Side-chain swaps in a nanobody against a tyrosine recombinase domain

The target is a Tyr recombinase domain-containing protein from Lachnospiraceae: MNDVKIIVKYRQVVKKTGKTETYNTEELESLNKYLDKMYAETEDTVFLAVKINFLLGLRVGELVALKWEDCKEQSHLHVVREEVRNQETNLYDVVEHTKTNRDRYVILVPKAVAILEKIPKQGSYIFMRNGERITARQIAYVLEKFAERQGMTTKSTHKMRKAYASNLNANGVPLDCIREMLGHSTLSITLGYIYNPLTESETYNLITKAL

The starting nanobody, numbered sequentially along its chain, is: QVQLVESGGGLVQPGGSLRLSCAASGSDFDISIMGWYRQAPGKQRELVAHIIGTSFTSYADSVKGRFTISRDNAKNTVYLQMNSLKPEDTAVYYCNENGYQDSSFFSSALEVRESWGQGTQVTVSS

Here is the predicted structure of the unmutated complex.
Amino acid sequence: MNDVKIIVKYRQVVKKTGKTETYNTEELESLNKYLDKMYAETEDTVFLAVKINFLLGLRVGELVALKWEDCKEQSHLHVVREEVRNQETNLYDVVEHTKTNRDRYVILVPKAVAILEKIPKQGSYIFMRNGERITARQIAYVLEKFAERQGMTTKSTHKMRKAYASNLNANGVPLDCIREMLGHSTLSITLGYIYNPLTESETYNLITKAL
Amino acid sequence: QVQLVESGGGLVQPGGSLRLSCAASGSDFDISIMGWYRQAPGKQRELVAHIIGTSFTSYADSVKGRFTISRDNAKNTVYLQMNSLKPEDTAVYYCNENGYQDSSFFSSALEVRESWGQGTQVTVSS
Repeated sequence: MNDVKIIVKYRQVVKKTGKTETYNTEELESLNKYLDKMYAETEDTVFLAVKINFLLGLRVGELVALKWEDCKEQSHLHVVREEVRNQETNLYDVVEHTKTNRDRYVILVPKAVAILEKIPKQGSYIFMRNGERITARQIAYVLEKFAERQGMTTKSTHKMRKAYASNLNANGVPLDCIREMLGHSTLSITLGYIYNPLTESETYNLITKAL
Repeated sequence: QVQLVESGGGLVQPGGSLRLSCAASGSDFDISIMGWYRQAPGKQRELVAHIIGTSFTSYADSVKGRFTISRDNAKNTVYLQMNSLKPEDTAVYYCNENGYQDSSFFSSALEVRESWGQGTQVTVSS
């Protein structure tokens, strides 16, 4: 990111019904400040769970099902289970990924470890509220309240994964590595997650410098 | 400017123990990974152990169960307790710190400052 400045506007490639906007730099800065303030005021680890997921790129069901045993080695997180809705009972279950060979390892960067260090170990799950693990609905509620505060349309929890993938791509991480981190079976799925988070001027300067 | 000062090296017989210390001064990072590397004569420097915070530790397979890394945040000091020492543990042991600032948390433009101590000799021989 040295010595390069251009002005570029994001262009949405696909417009979808509802909350389709992806995160830009200003929104991420605002979200980070909001999460830090709310955690400082409440000590509720749900705010740290939202924050860390921009560094892990997990499905929200995977995030809320994380256990301390999943991060024994500081370099990797083993993603092995997920909260899902049981259509027959209308209850939420935690299901194991290893039965279908869908488990994976995600690189656990130092910023993510620093967040984990703030969390008291109060049970087997990393993110706990009132003696129970947090839920995907509680994550979504944080994003809804942030959007209300900002006067913007709420972004879905899936947009956290898209932001993760797009930041990695913009910084030169190989697409196949991004595919592995997201647990995608093909690159075409991963490409659907990638948007250009750069401004027009940043894009112009990168292309100009490369050619 | 970070200064890392190792101590606690020396000569010890096989099966013995040593405790290395590394005091860091001038370290003002939001995120700090500290640890120990070693270099035996004629070999490449290799990771022995590191720690983030006080609880996230990682060890080389060759030292698991024998060595323990710990950190005293109040003194900004990391320790390596080395038990059941073997001749193959003979090396110069270096303290290391990789530091990060959290000023752009979601940005991938990292400012990483890596610092090394001068090393302390550990010799395990009968």

All structures and binding outcomes here are computed predictions, not measurements.

The first candidate carries S104A in CDR3. Its predicted affinity improves over the start, making it the template for further swaps. Alanine keeps serine's backbone hydrogen bond to target Lys111, which needs no hydroxyl. The pose shifts, and binder Phe105 trades packing against target Leu55, Lys111 and Ile115 for Leu28, Leu31 and Asn32. This reseating may explain the gain.

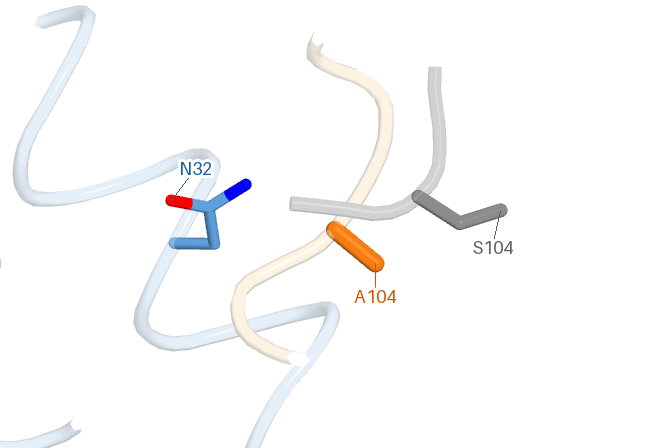
S104A near target Asn32, with the old side chain gray, the new one orange and target residues blue. These views use one predicted model apiece and draw its polar contacts as dashes; a bond that most other predictions lack is treated as absent in the text.

Against the target, F56W/F106Y is predicted to perform on par with the template, which stays. In CDR2, tryptophan covers the same target patch as phenylalanine, including Leu108, Val113 and Leu116. In CDR3, Tyr106 adds contact with target Leu55 and a hydrogen bond to the backbone of target Phe54. Binder Asp102, however, approaches the like-charged target Asp36, possibly offsetting any benefit.

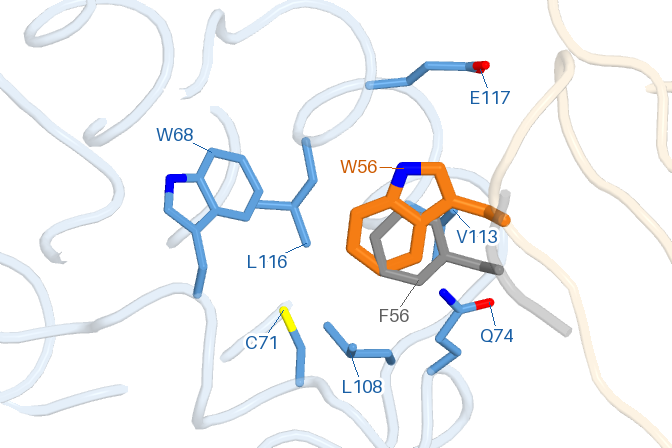
F56W among target Cys71, Gln74, Leu108, Val113 and Leu116.

With I33Y in CDR1, predicted affinity sinks far below the template's. Isoleucine rests against target Pro110, whereas the tyrosine variant yields no reliable pose. The aromatic ring may be too large for this spot.

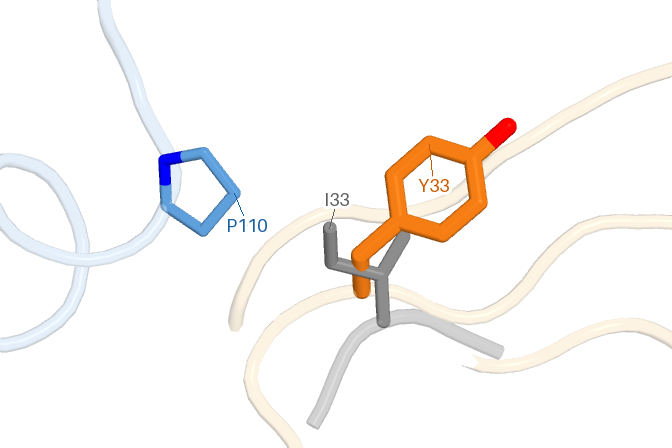
I33Y beside target Pro110.

Relative to the template, G53V/T54N in CDR2 strengthens the predicted association, and both swaps are adopted. Gly53 only grazes target Glu117, but valine fills the space against Pro110, Val113, Ala114 and Glu117. Asn54 keeps threonine's backbone hydrogen bond to Glu117 and adds one through its side chain, while binder Thr57 gains a bond to target Gln74. Both packing and polar pairing plausibly help, and neither swap can take sole credit.

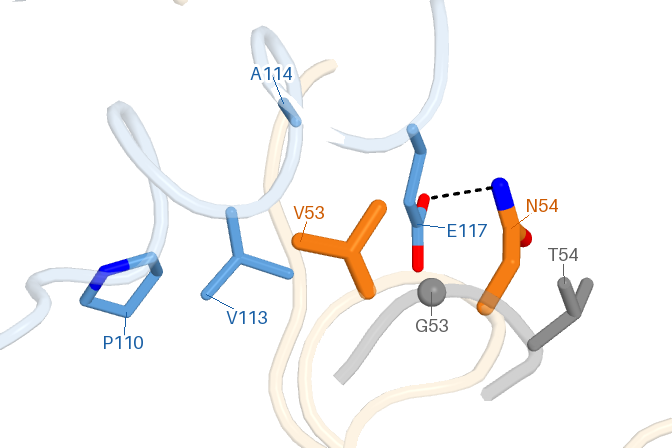
G53V/T54N with target Pro110, Val113, Ala114 and Glu117.

For F105Q in CDR3, predicted affinity is greatly diminished. Phenylalanine lies against target Leu28, Leu31, Asn32, Lys51 and Phe54, but glutamine gives no dependable pose. A polar amide is probably a poor match for this largely oily surface.

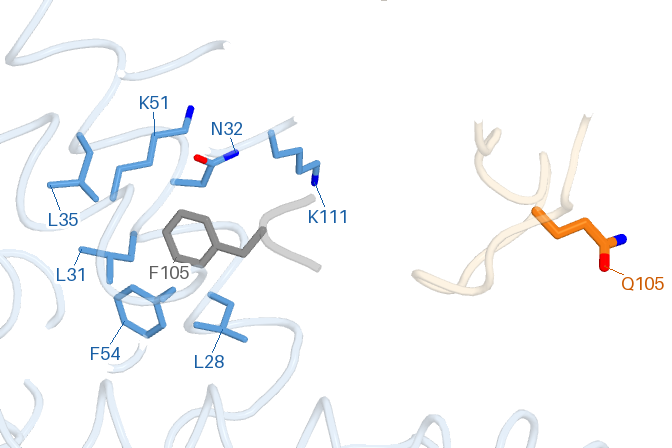
F105Q laid onto the template's pose, near target Leu28, Leu31, Lys51 and Phe54.

The F105L candidate is expected to perform about as well as the template and is not adopted. Leucine loses target Leu31 and Lys51 but retains Leu28, Asn32, Phe54 and the backbone bond to Lys111. Taken with glutamine, this suggests that the position needs hydrophobicity more than an aromatic ring.

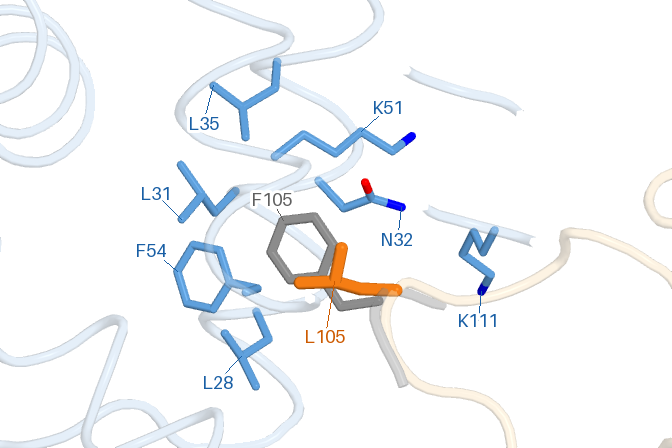
F105L among target Leu28, Leu31, Asn32, Lys51 and Phe54.

The affinity of I52M/Y100W probably falls far below the template's in the model. Ile52 in CDR2 touches target Pro110 and Val113, and Tyr100 in CDR3 leans on target Lys111. With a flexible methionine and a bulkier tryptophan, no convincing pose emerges. Either swap could be responsible.

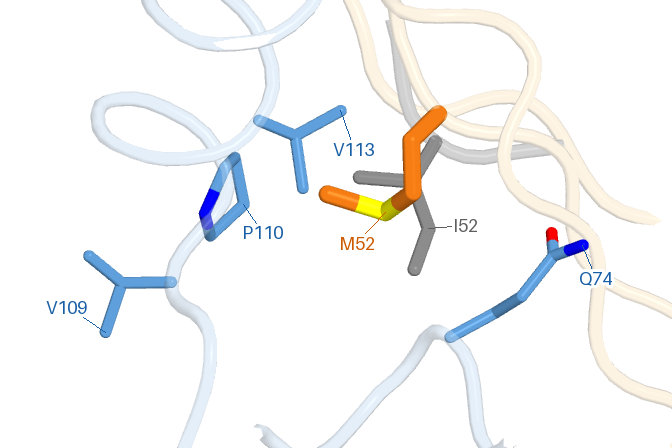
I52M laid onto the template's pose, near target Gln74, Pro110 and Val113.

I33L strengthens the modelled association and joins the template. Leucine meets target Pro110 just as isoleucine does. Elsewhere, binder Ile31 regains target Ala114 and binder Tyr100 regains Pro110, although binder Asp102 loses a salt bridge to Lys111. Leucine's different branching may let its neighbors settle better, without tyrosine's bulk.

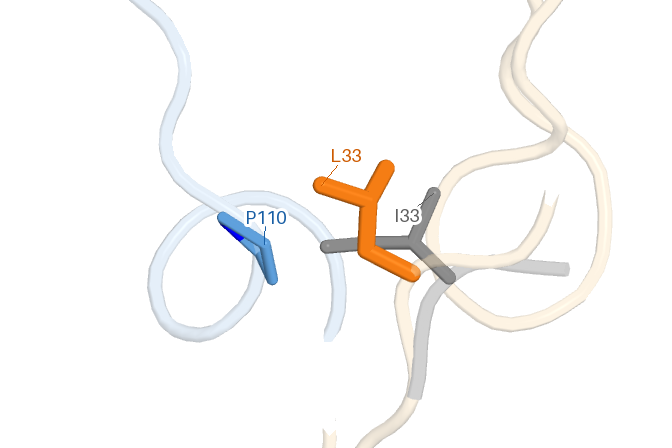
I33L beside target Pro110.

The predicted affinity of S108Y/L110D, both in CDR3, is sharply diminished. Binder Ser108 and Leu110 only brush target Asn171 and Lys209, respectively, yet the variant has no reliable pose. Such faint contacts do not explain the loss; the added ring or charge may disturb the loop's shape.

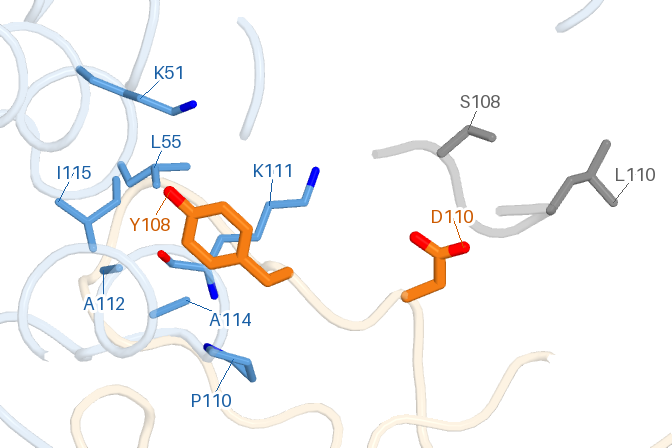
S108Y/L110D laid onto the template's pose, with target Lys51, Leu55, Pro110 and Lys111.

Against the target, S107N in CDR3 is computed to match the template, so serine stays. Both small, neutral side chains hydrogen-bond to target Lys111, and asparagine appears simply to do the same job.

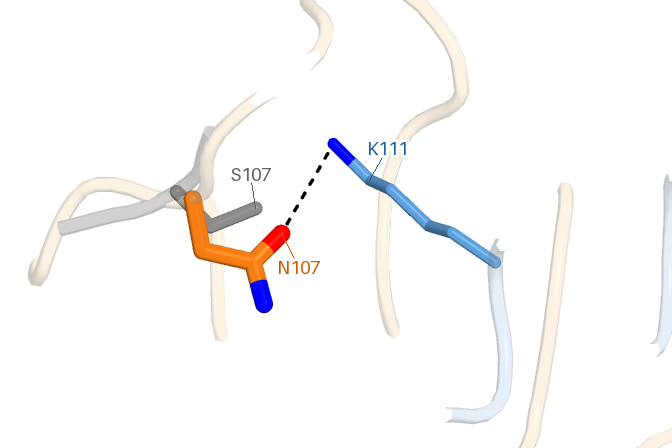
S107N beside target Lys111.

With L33D/F105L, expected affinity drops far below the template's. Leu33's contact with target Pro110 and Phe105's with the patch around target Phe54 give way to an uncertain pose. Since F105L alone was tolerated earlier, suspicion falls on the charged aspartate facing a nonpolar proline, though that swap is not tested alone.

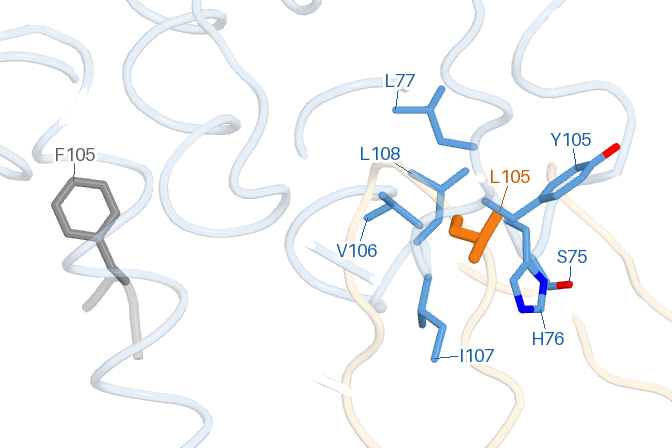
F105L laid onto the template's pose, with target Ser75, His76, Leu77 and Leu108.

Relative to the template, S107T weakens the predicted association. Threonine keeps a hydroxyl but loses serine's hydrogen bond to target Lys111, merely skimming that residue and Glu29. The backbone bond to Lys111 also passes from binder Ala104 to Phe105. The extra methyl group, branching close to the backbone, may misalign this stretch of loop.

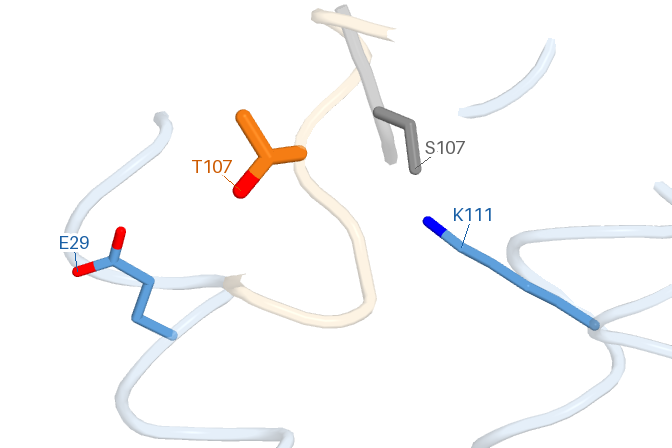
S107T near target Glu29 and Lys111.

For V53I, modelled affinity is much reduced. Isoleucine keeps valine's contacts with target Ala114 and Glu117 but loses Pro110 and Val113, and binder Ile52 leaves target Ser75. A larger side chain thus touches less, suggesting that valine already fills the available room.

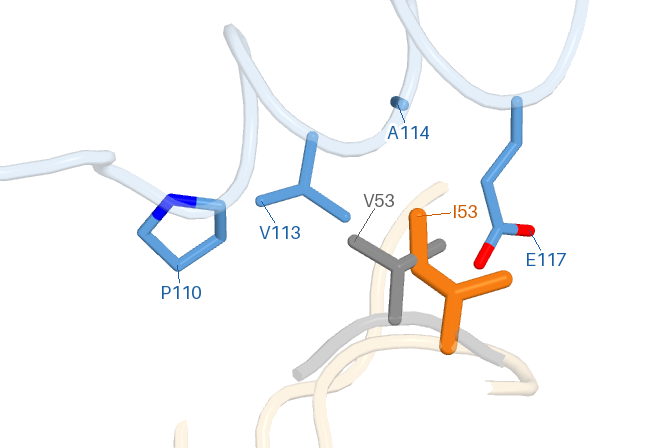
V53I with target Pro110, Val113, Ala114 and Glu117.

The S107D candidate is predicted to perform far worse than the template. Aspartate might seem a natural partner for target Lys111, yet serine's hydrogen bond is replaced by no trustworthy pose at all. Because similarly sized asparagine is tolerated, charge is the likely problem, perhaps through repulsion from nearby target Glu29.

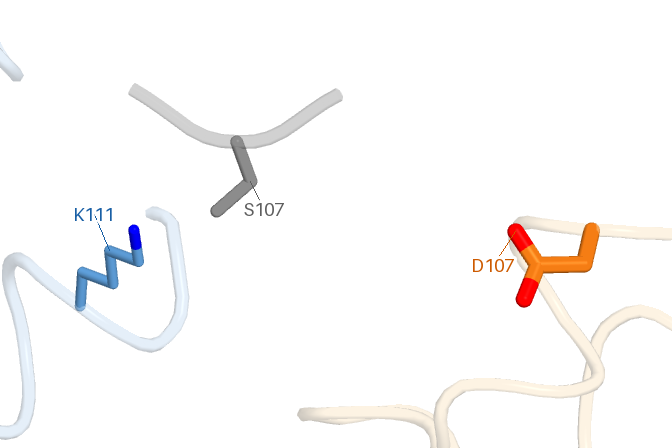
S107D laid onto the template's pose, beside target Lys111.

With F106Y alone, predicted affinity sinks well below the template's, a large loss. Phenylalanine nestles among target Leu28, Phe54, Ala163 and Asn167, whereas tyrosine leaves the pose unresolved. The same swap was tolerated alongside F56W in an earlier template, so any cost of burying its hydroxyl seems to depend on context.

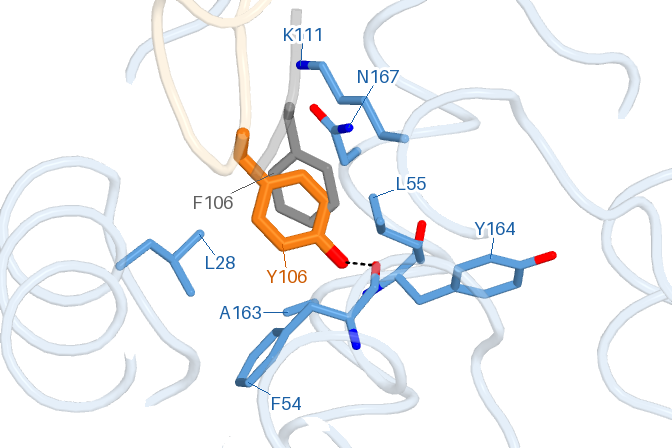
F106Y among target Leu28, Phe54, Leu55, Ala163 and Asn167.

I52W/Q101D greatly weakens the computed association. Ile52 fits against target Ser75, Pro110 and Val113, while Gln101 in CDR3 makes a backbone hydrogen bond to target Lys111. The variant finds no credible pose. Crowding by tryptophan is plausible, but cannot be separated from the effect of the new charge.

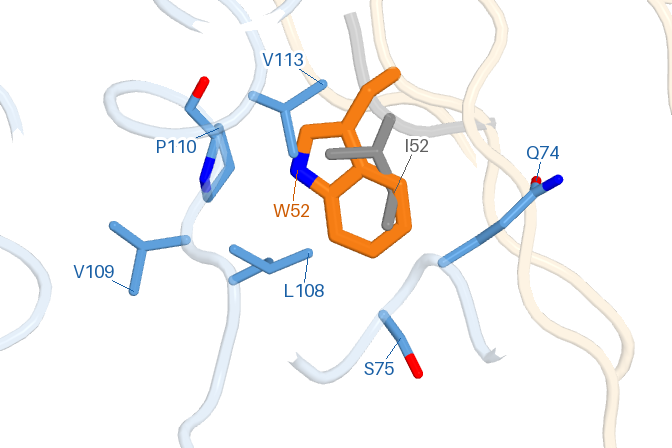
I52W laid onto the template's pose, near target Ser75, Leu108, Pro110 and Val113.

For M34R/F105L, predicted affinity improves, and the pair enters the template. Neither methionine nor arginine at CDR1 position 34 touches the target consistently. Leu105 keeps target Asn32, Lys51 and Phe54 but gives up Leu28, Leu31 and Leu35. These contacts do not explain the gain. F105L alone was neutral earlier, so arginine may act indirectly, but the template has also changed since then.

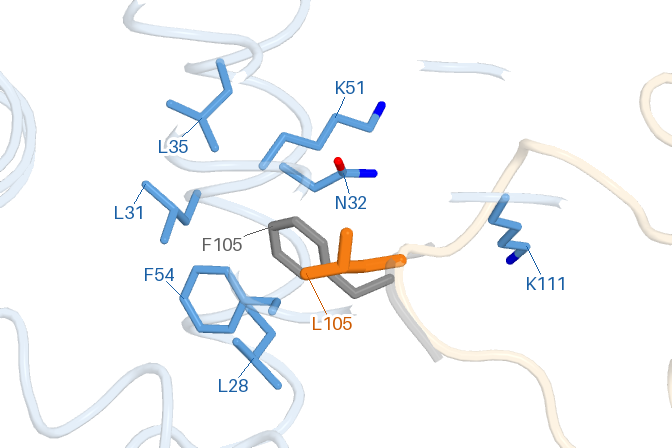
F105L among target Leu28, Leu31, Asn32, Leu35, Lys51 and Phe54.

Against the target, I52V/S58D in CDR2 is expected to perform far worse than the template. The shorter valine keeps target Pro110 and Val113 but loses Ser75, which Asp58 now contacts more fully than serine did. Binder Val53 also loses Pro110, and binder Gln101 its backbone bond to Lys111. Looser packing around the proline may be the cause, though either swap could contribute.

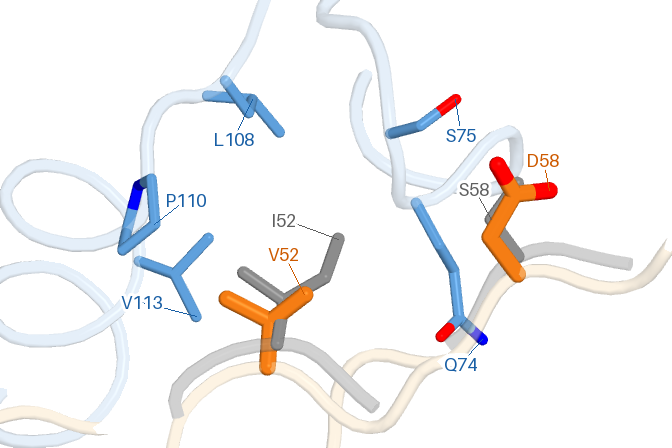
I52V/S58D with target Gln74, Ser75, Leu108, Pro110 and Val113.

The best design overall carries I33L/M34R/G53V/T54N/S104A/F105L. It has a confidently modelled interface and is predicted to bind far better than the start: QVQLVESGGGLVQPGGSLRLSCAASGSDFDISLRGWYRQAPGKQRELVAHIIVNSFTSYADSVKGRFTISRDNAKNTVYLQMNSLKPEDTAVYYCNENGYQDSALFSSALEVRESWGQGTQVTVSS

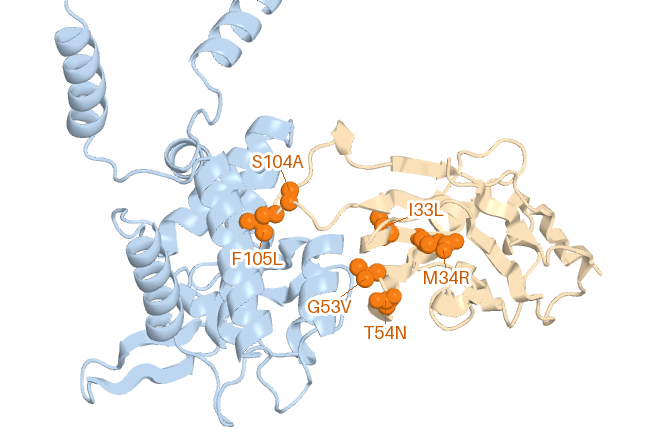
The final complex, with the target pale blue, the binder pale orange and side chains that differ from the start as orange spheres.

The predictions favor closely fitted aliphatic side chains around target Pro110, Val113 and Ala114: binder Ile31, Ile52 and Val53, with leucine nearby at 33. Binder Phe56 covers target Leu108 and Leu116. Neutral polar groups complete this side, with binder Asn54 and Ser55 hydrogen-bonding to target Glu117 and binder Thr57 to target Gln74.

In CDR3, they favor leucine or phenylalanine at 105 and phenylalanine at 106, facing the hydrophobic patch around target Phe54. Target Lys111 is held by the backbone of binder Gln101 and Ala104 and by a small, neutral hydrogen-bonding side chain at 107, either serine or asparagine.

The models disfavor an aromatic ring at binder position 33, extra bulk at 53, glutamine at 105, and threonine or aspartate at 107, while tyrosine at 106 is risky. Every candidate that replaces Ile52 or introduces an aspartate also fares much worse in the predictions, although most of these carry a second swap that may share the blame.